Target, acylphosphatase from Sulfobacillus: MSIKRYRVTVVGRVQGVGFRQSAWEVAQRYHISGWVRNCSDPSQVQLEIEGEQEQVSSFIEWLQHGPTFARVDHVYHEEMPVQGSSQFEIRR

Starting minibinder: DEIAKKLKFVFDVDYLLATKTIGDYTVYIYSNDEDATLDDPEAYFFYYVVRDGKNIMLTGYKPLKEDELLDLVKKKVEKNKDVYPLEEVLNQ

All structures and binding outcomes here are computed predictions, with no experiment behind them.

Problem: Is Asp14Glu worth making in the binder?

Solution: Not for binding; little change is expected. Either acid at this loop position forms a salt bridge with the target's Arg92, so the extra length seems to add nothing. The starting design remains the template, the best design so far.

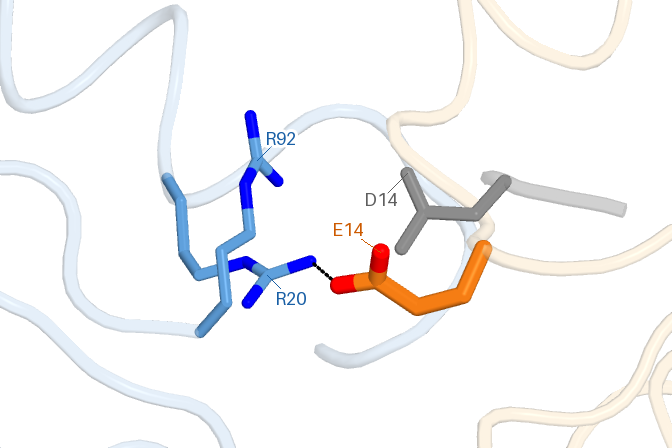
Asp14Glu near target Arg20 and Arg92, with the old side chain gray, the new one orange and target residues blue. In every panel, a dashed line is a polar contact in that particular model; only those that persist from model to model count as bonds in the text.

Problem: The budget only covers mutants that improve binding. Does Asn32Asp qualify?

Solution: It does; predicted binding goes up. In this binder loop, Asn32 only grazes the target's Asn38, whereas Asp32 hydrogen-bonds to it, plausibly because a carboxylate is the stronger acceptor. The binder's Asp12 also gains contact with target Gln21. This mutant becomes the template.

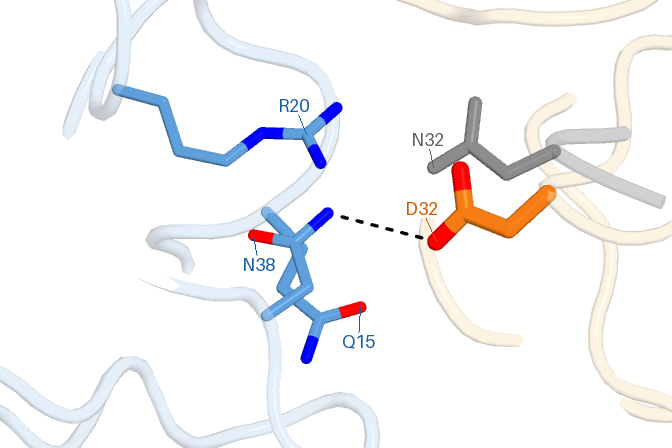
Asn32Asp with target Gln15, Arg20 and Asn38.

Problem: How should Gly23Ser with Gly60Ser rank against the template?

Solution: Below it in predicted binding. Loop position 23 has no lasting target contact either way, while strand position 60 loses a faint touch with target Pro42. These contacts explain little, and neither substitution can be singled out.

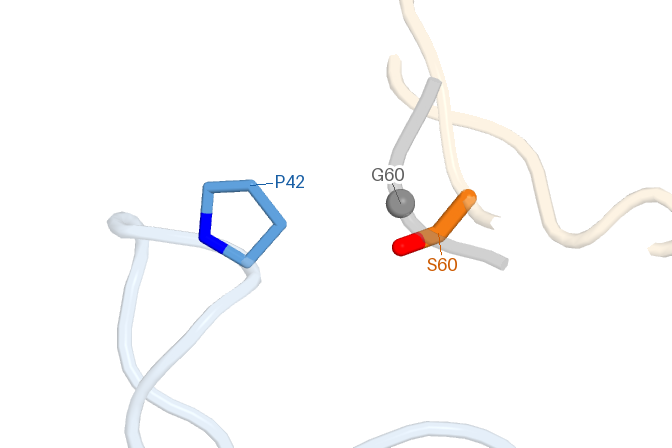
Gly60Ser with target Pro42.

Problem: What do Val13Ala and Tyr84Met together do to binding?

Solution: It is predicted to become much weaker, and the mutant cannot be reliably placed on the target. In the template, loop residue Val13 brushes target Gly16, while strand residue Tyr84 hydrogen-bonds to target Arg13 and rests against Phe69. Methionine lacks both the hydroxyl and the ring, though either substitution could be responsible.

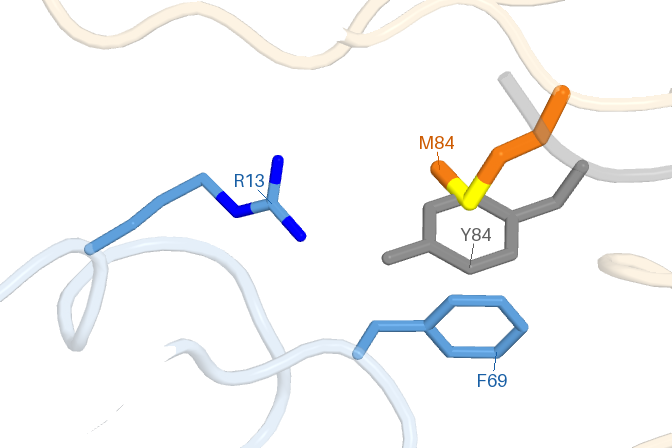
Tyr84Met with target Arg13 and Phe69.

Problem: Is Phe11Lys worth a try?

Solution: Probably not; predicted binding falls sharply. Phe11, in the binder's first helix, nestles against target Gly16, Val17 and Phe69 and makes a backbone hydrogen bond with Gly18. With lysine, no convincing complex emerges, probably because a charge suits this largely nonpolar patch poorly.

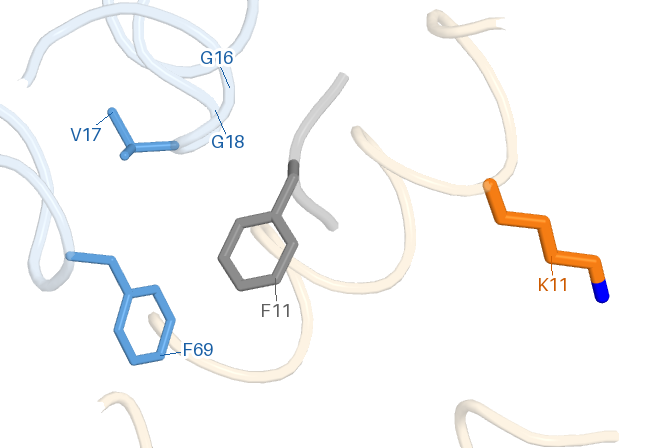
Phe11Lys laid onto the template's pose, with target Gly16, Val17, Gly18 and Phe69.

Problem: Does Phe11Ile with Asp32Thr qualify as an improvement?

Solution: It doesn't; predicted binding drops steeply. Ile11 still touches target Gly16 and makes backbone hydrogen bonds, but loses the ring's packing against Val17 and Phe69. Thr32 gives up the hydrogen bond to target Asn38. Nearby contacts rearrange too, and the binder's Asp12 loses its salt bridge to target Arg92. Both substitutions may contribute.

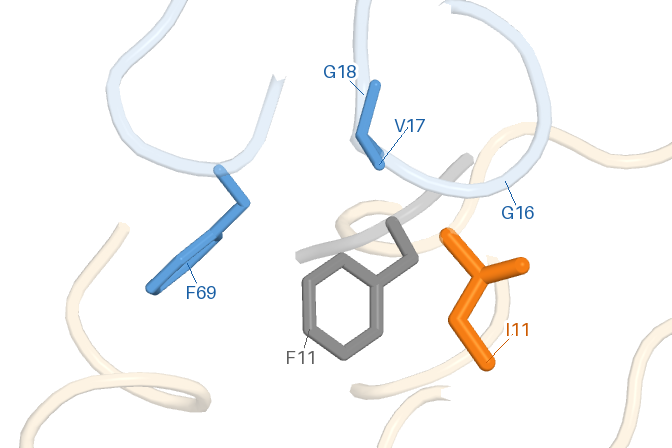
Phe11Ile with target Gly16, Val17, Gly18 and Phe69.

Problem: Where does Asp14Trp with Tyr44Phe rank?

Solution: Far below the template in predicted binding, with no dependable bound structure. Tryptophan replaces the acid that pairs with target Arg92, and phenylalanine removes the hydroxyl from a loop residue lying against target Pro42. Trading a salt bridge for bulk is a plausible cause, but the two effects cannot be separated.

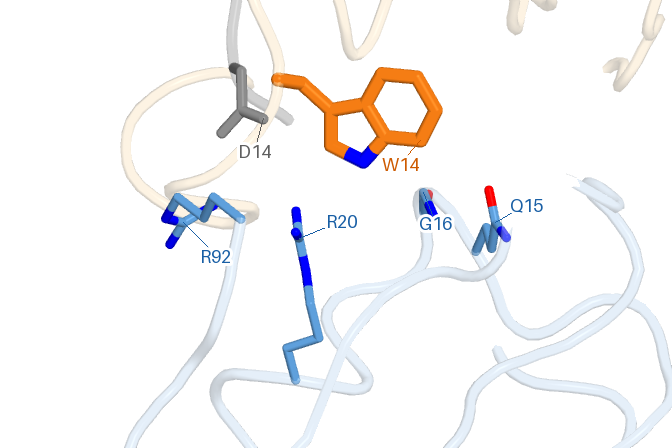
Asp14Trp laid onto the template's pose, with target Gln15, Gly16, Arg20 and Arg92.

Problem: What consequence does Asp82Ser have?

Solution: Modelled binding becomes much weaker. Asp82, in a binder loop, lies against target Arg13 and forms a salt bridge with it. Short, neutral serine holds no stable contact, the binder shifts, and its Tyr84 loses the hydrogen bond to that same arginine.

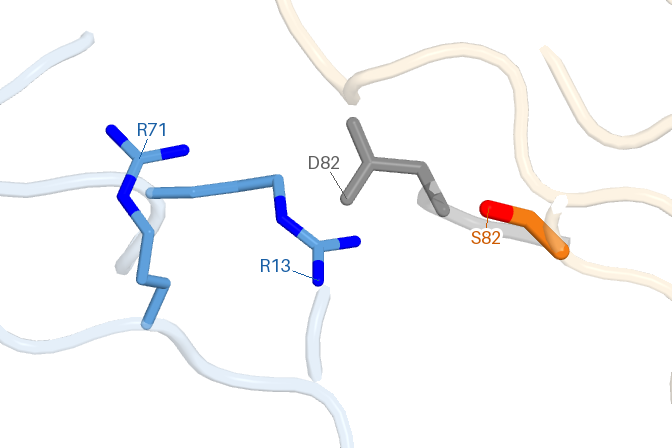
Asp82Ser with target Arg13 and Arg71.

Problem: Would Val89Asn be worthwhile?

Solution: Probably not; a large loss of binding is predicted. Val89, in the binder's third helix, sits against target Phe69, and the mutant finds no trustworthy placement. A polar amide is likely a poor partner for that ring.

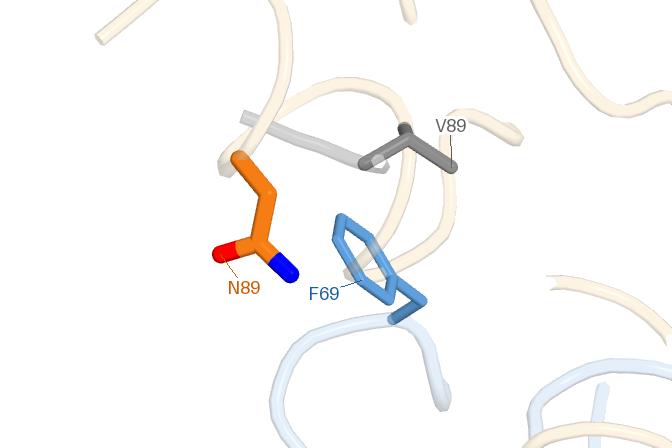
Val89Asn laid onto the template's pose, with target Phe69.

Problem: If only gains make the cut, does Asp82Gln?

Solution: No; computed binding goes down. Glutamine keeps the packing against target Arg13 but not the salt bridge, and the binder's Tyr84 again loses its hydrogen bond. The retained packing may explain why this costs less than serine.

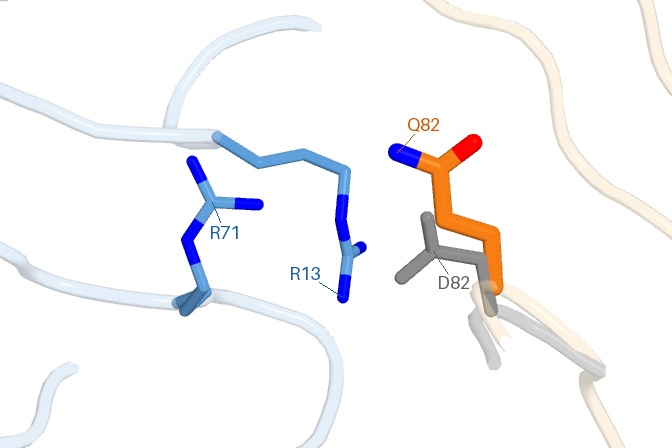
Asp82Gln with target Arg13 and Arg71.

Problem: How does Asp82Glu compare with the template?

Solution: About level in predicted binding. Glutamate keeps both the packing and the salt bridge with target Arg13, and also pairs with Arg71, to no clear benefit. Taken with serine and glutamine, this suggests that charge matters more here than length. Asp82 stays.

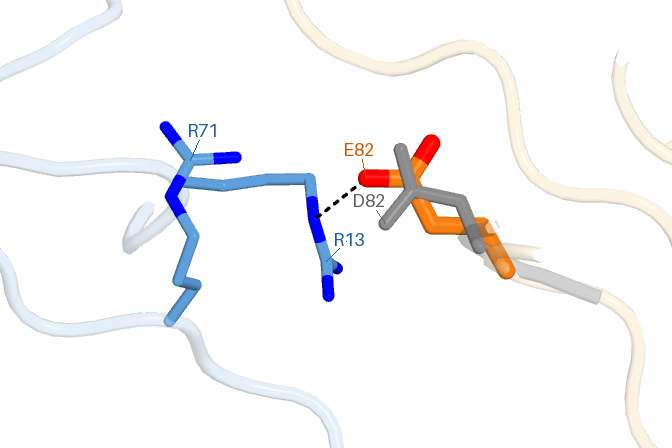
Asp82Glu with target Arg13 and Arg71.

Problem: What effect does Lys81Glu have?

Solution: Essentially none on predicted binding. The binder's loop residue Lys81 sits near another positive charge, target Arg71. Glutamate removes that pairing but makes no lasting contact, so the repulsion is probably minor. The template keeps lysine.

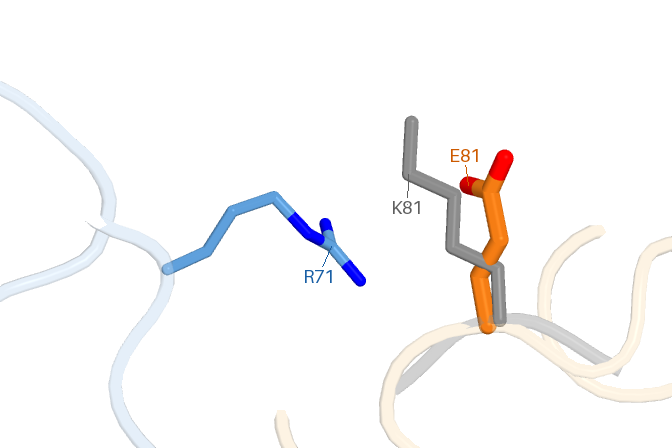
Lys81Glu with target Arg71.

Problem: Is it worth combining Val10Phe and Val89Ile?

Solution: Probably not; binding is predicted to fall. In the first helix, Phe10 presses against target Phe69, which valine only skims. But Ile89 and the binder's Gln92 lose contact with that ring, and its Asp82 loses packing against target Arg13. The two larger side chains together may crowd the site.

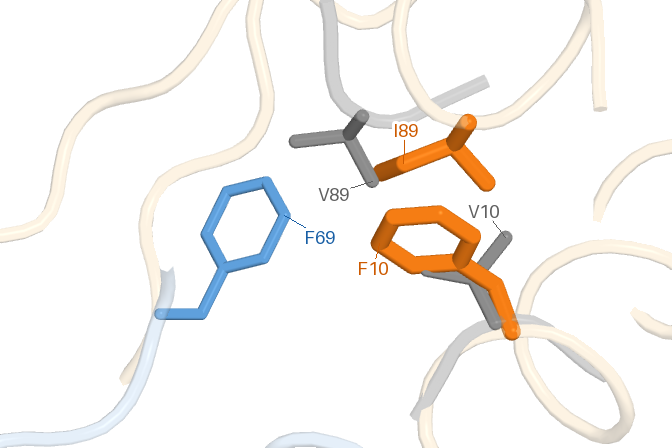
Val10Phe and Val89Ile with target Phe69.

Problem: Does Met57Leu earn a place in a budget reserved for gains?

Solution: It does; predicted binding rises, and this mutant becomes the template. In the binder's fourth strand, methionine lightly touches target Arg13, Gly16, Val17 and Phe69, and leucine grazes all but Gly16. The contacts don't explain the gain, though the less flexible leucine might steady the binder's surface.

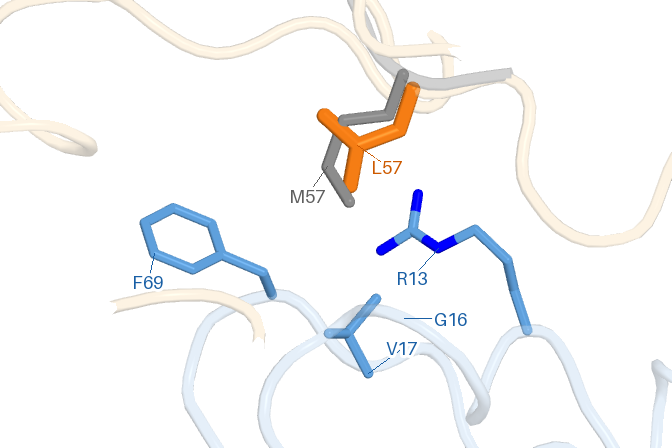
Met57Leu with target Arg13, Gly16, Val17 and Phe69.

Problem: Where should Thr59Arg rank against the template?

Solution: Far below it in modelled binding. Thr59, on the same strand, skims target Arg13, Gln15 and Gly16. Arginine reaches out to hydrogen-bond with the backbone of target Pro42, but the binder's Asp82 loses contacts with target Arg13 and Arg71, and its Glu88 leaves target Phe69. The long side chain may simply not fit.

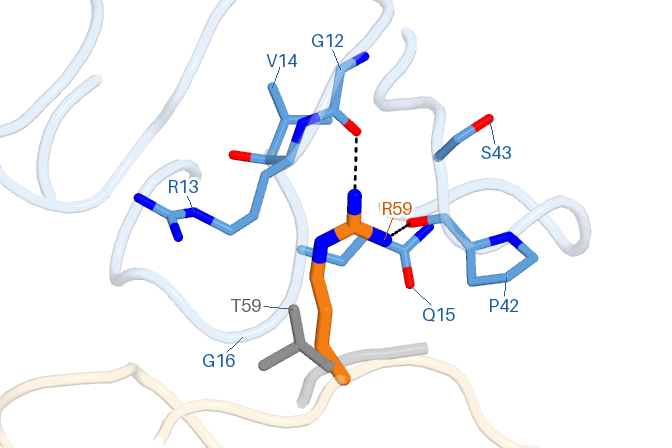
Thr59Arg with target residues including Arg13, Gln15, Gly16 and Pro42.

Problem: What does Thr59His do to binding?

Solution: It is predicted to become much weaker. Histidine settles against target Gly16, while the binder's Asp82 loses its salt bridge to target Arg71. Both larger replacements fare badly, suggesting limited room at position 59.

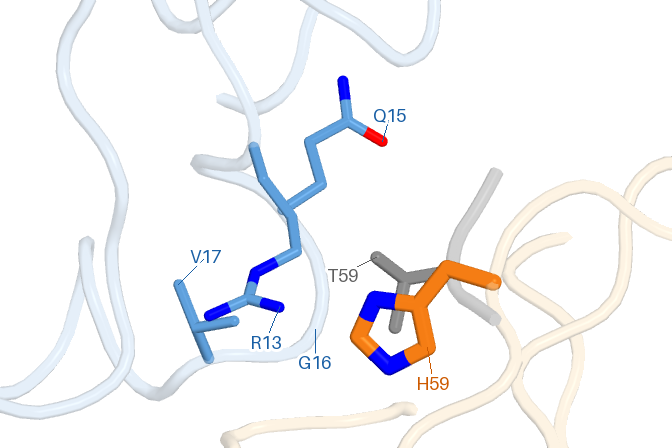
Thr59His with target Arg13, Gln15, Gly16 and Val17.

Problem: Is Asp14Glu with Glu88Phe worth making?

Solution: Probably, yes; a gain in binding is predicted. Glu14 preserves the salt bridge to target Arg92. In the third helix, Glu88 touches target Phe69, whereas Phe88 covers both Thr68 and Phe69. Since Asp14Glu alone is neutral in the starting design, the new aromatic packing is the likelier cause. Both substitutions join the template.

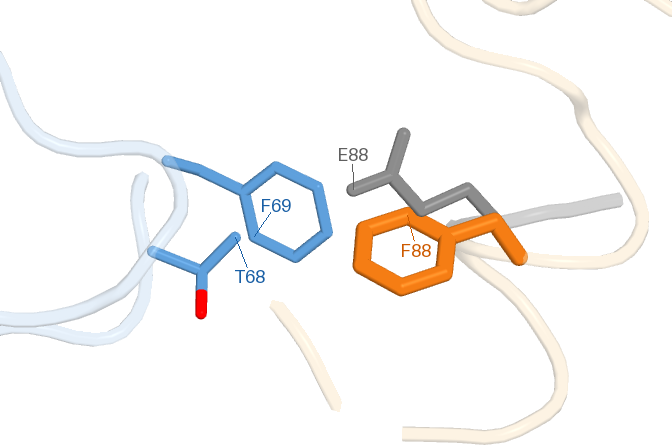
Glu88Phe with target Thr68 and Phe69.

Problem: Does Phe46Thr qualify as a gain?

Solution: It doesn't; predicted binding falls a long way. Phe46, in the binder's third strand, lies across target Gln15 and Gly16, while threonine scarcely reaches Gly16. The binder's Val10 and Asp82 also lose packing, so the broad ring may help seat the whole interface.

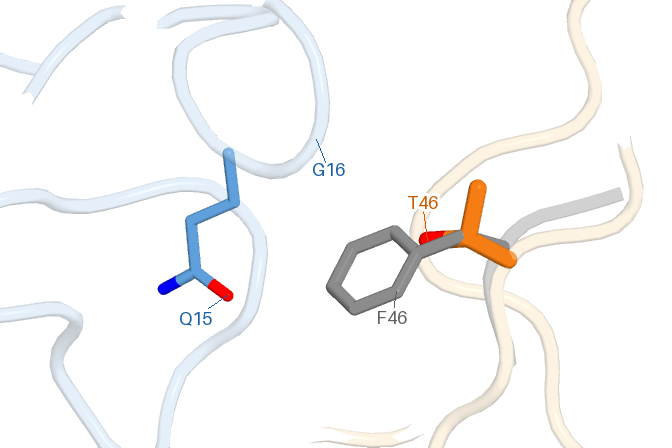
Phe46Thr with target Gln15 and Gly16.

The best design carries Asp14Glu, Asn32Asp, Met57Leu and Glu88Phe. Its interface is confidently modelled, and it is predicted to bind far better than the starting design.

Final sequence: DEIAKKLKFVFDVEYLLATKTIGDYTVYIYSDDEDATLDDPEAYFFYYVVRDGKNILLTGYKPLKEDELLDLVKKKVEKNKDVYPLEFVLNQ

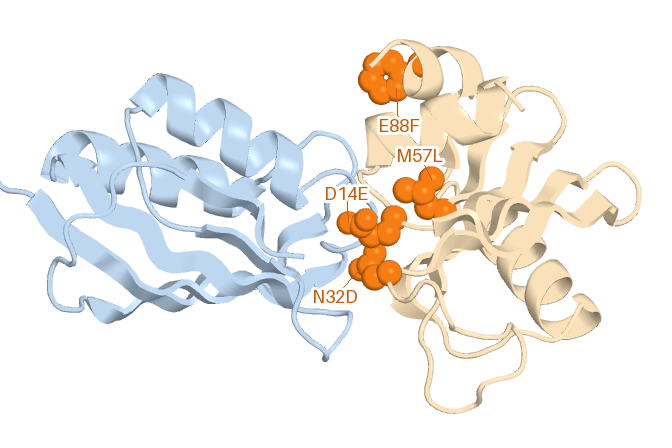
The final complex, with the target pale blue, the binder pale orange and side chains that differ from the start as orange spheres.

So what does this target want? The predictions favor nonpolar cover for its Gln15 to Gly18 loop and for Phe69. On the binder, that means aromatic rings at 11, 46 and probably 88, valine at 89 and leucine at 57. Tyr84 also looks worth keeping, though it is only tested in a double mutant.

They also favor acids facing the target's arginines: binder position 82 opposite Arg13, position 14 opposite Arg92, and the untested Asp12 opposite Arg20 and Arg92. Aspartate or glutamate serves at 14 and 82. Aspartate is preferred at 32, although its hydrogen bond to target Asn38 is not evident in the final model.

The predictions argue against neutralizing binder position 82, putting a charge at 11 or a polar group at 89, shrinking 46, or adding bulk at 59. A new contact is not enough by itself, since several mutants make one while losing others and end up with weaker predicted binding.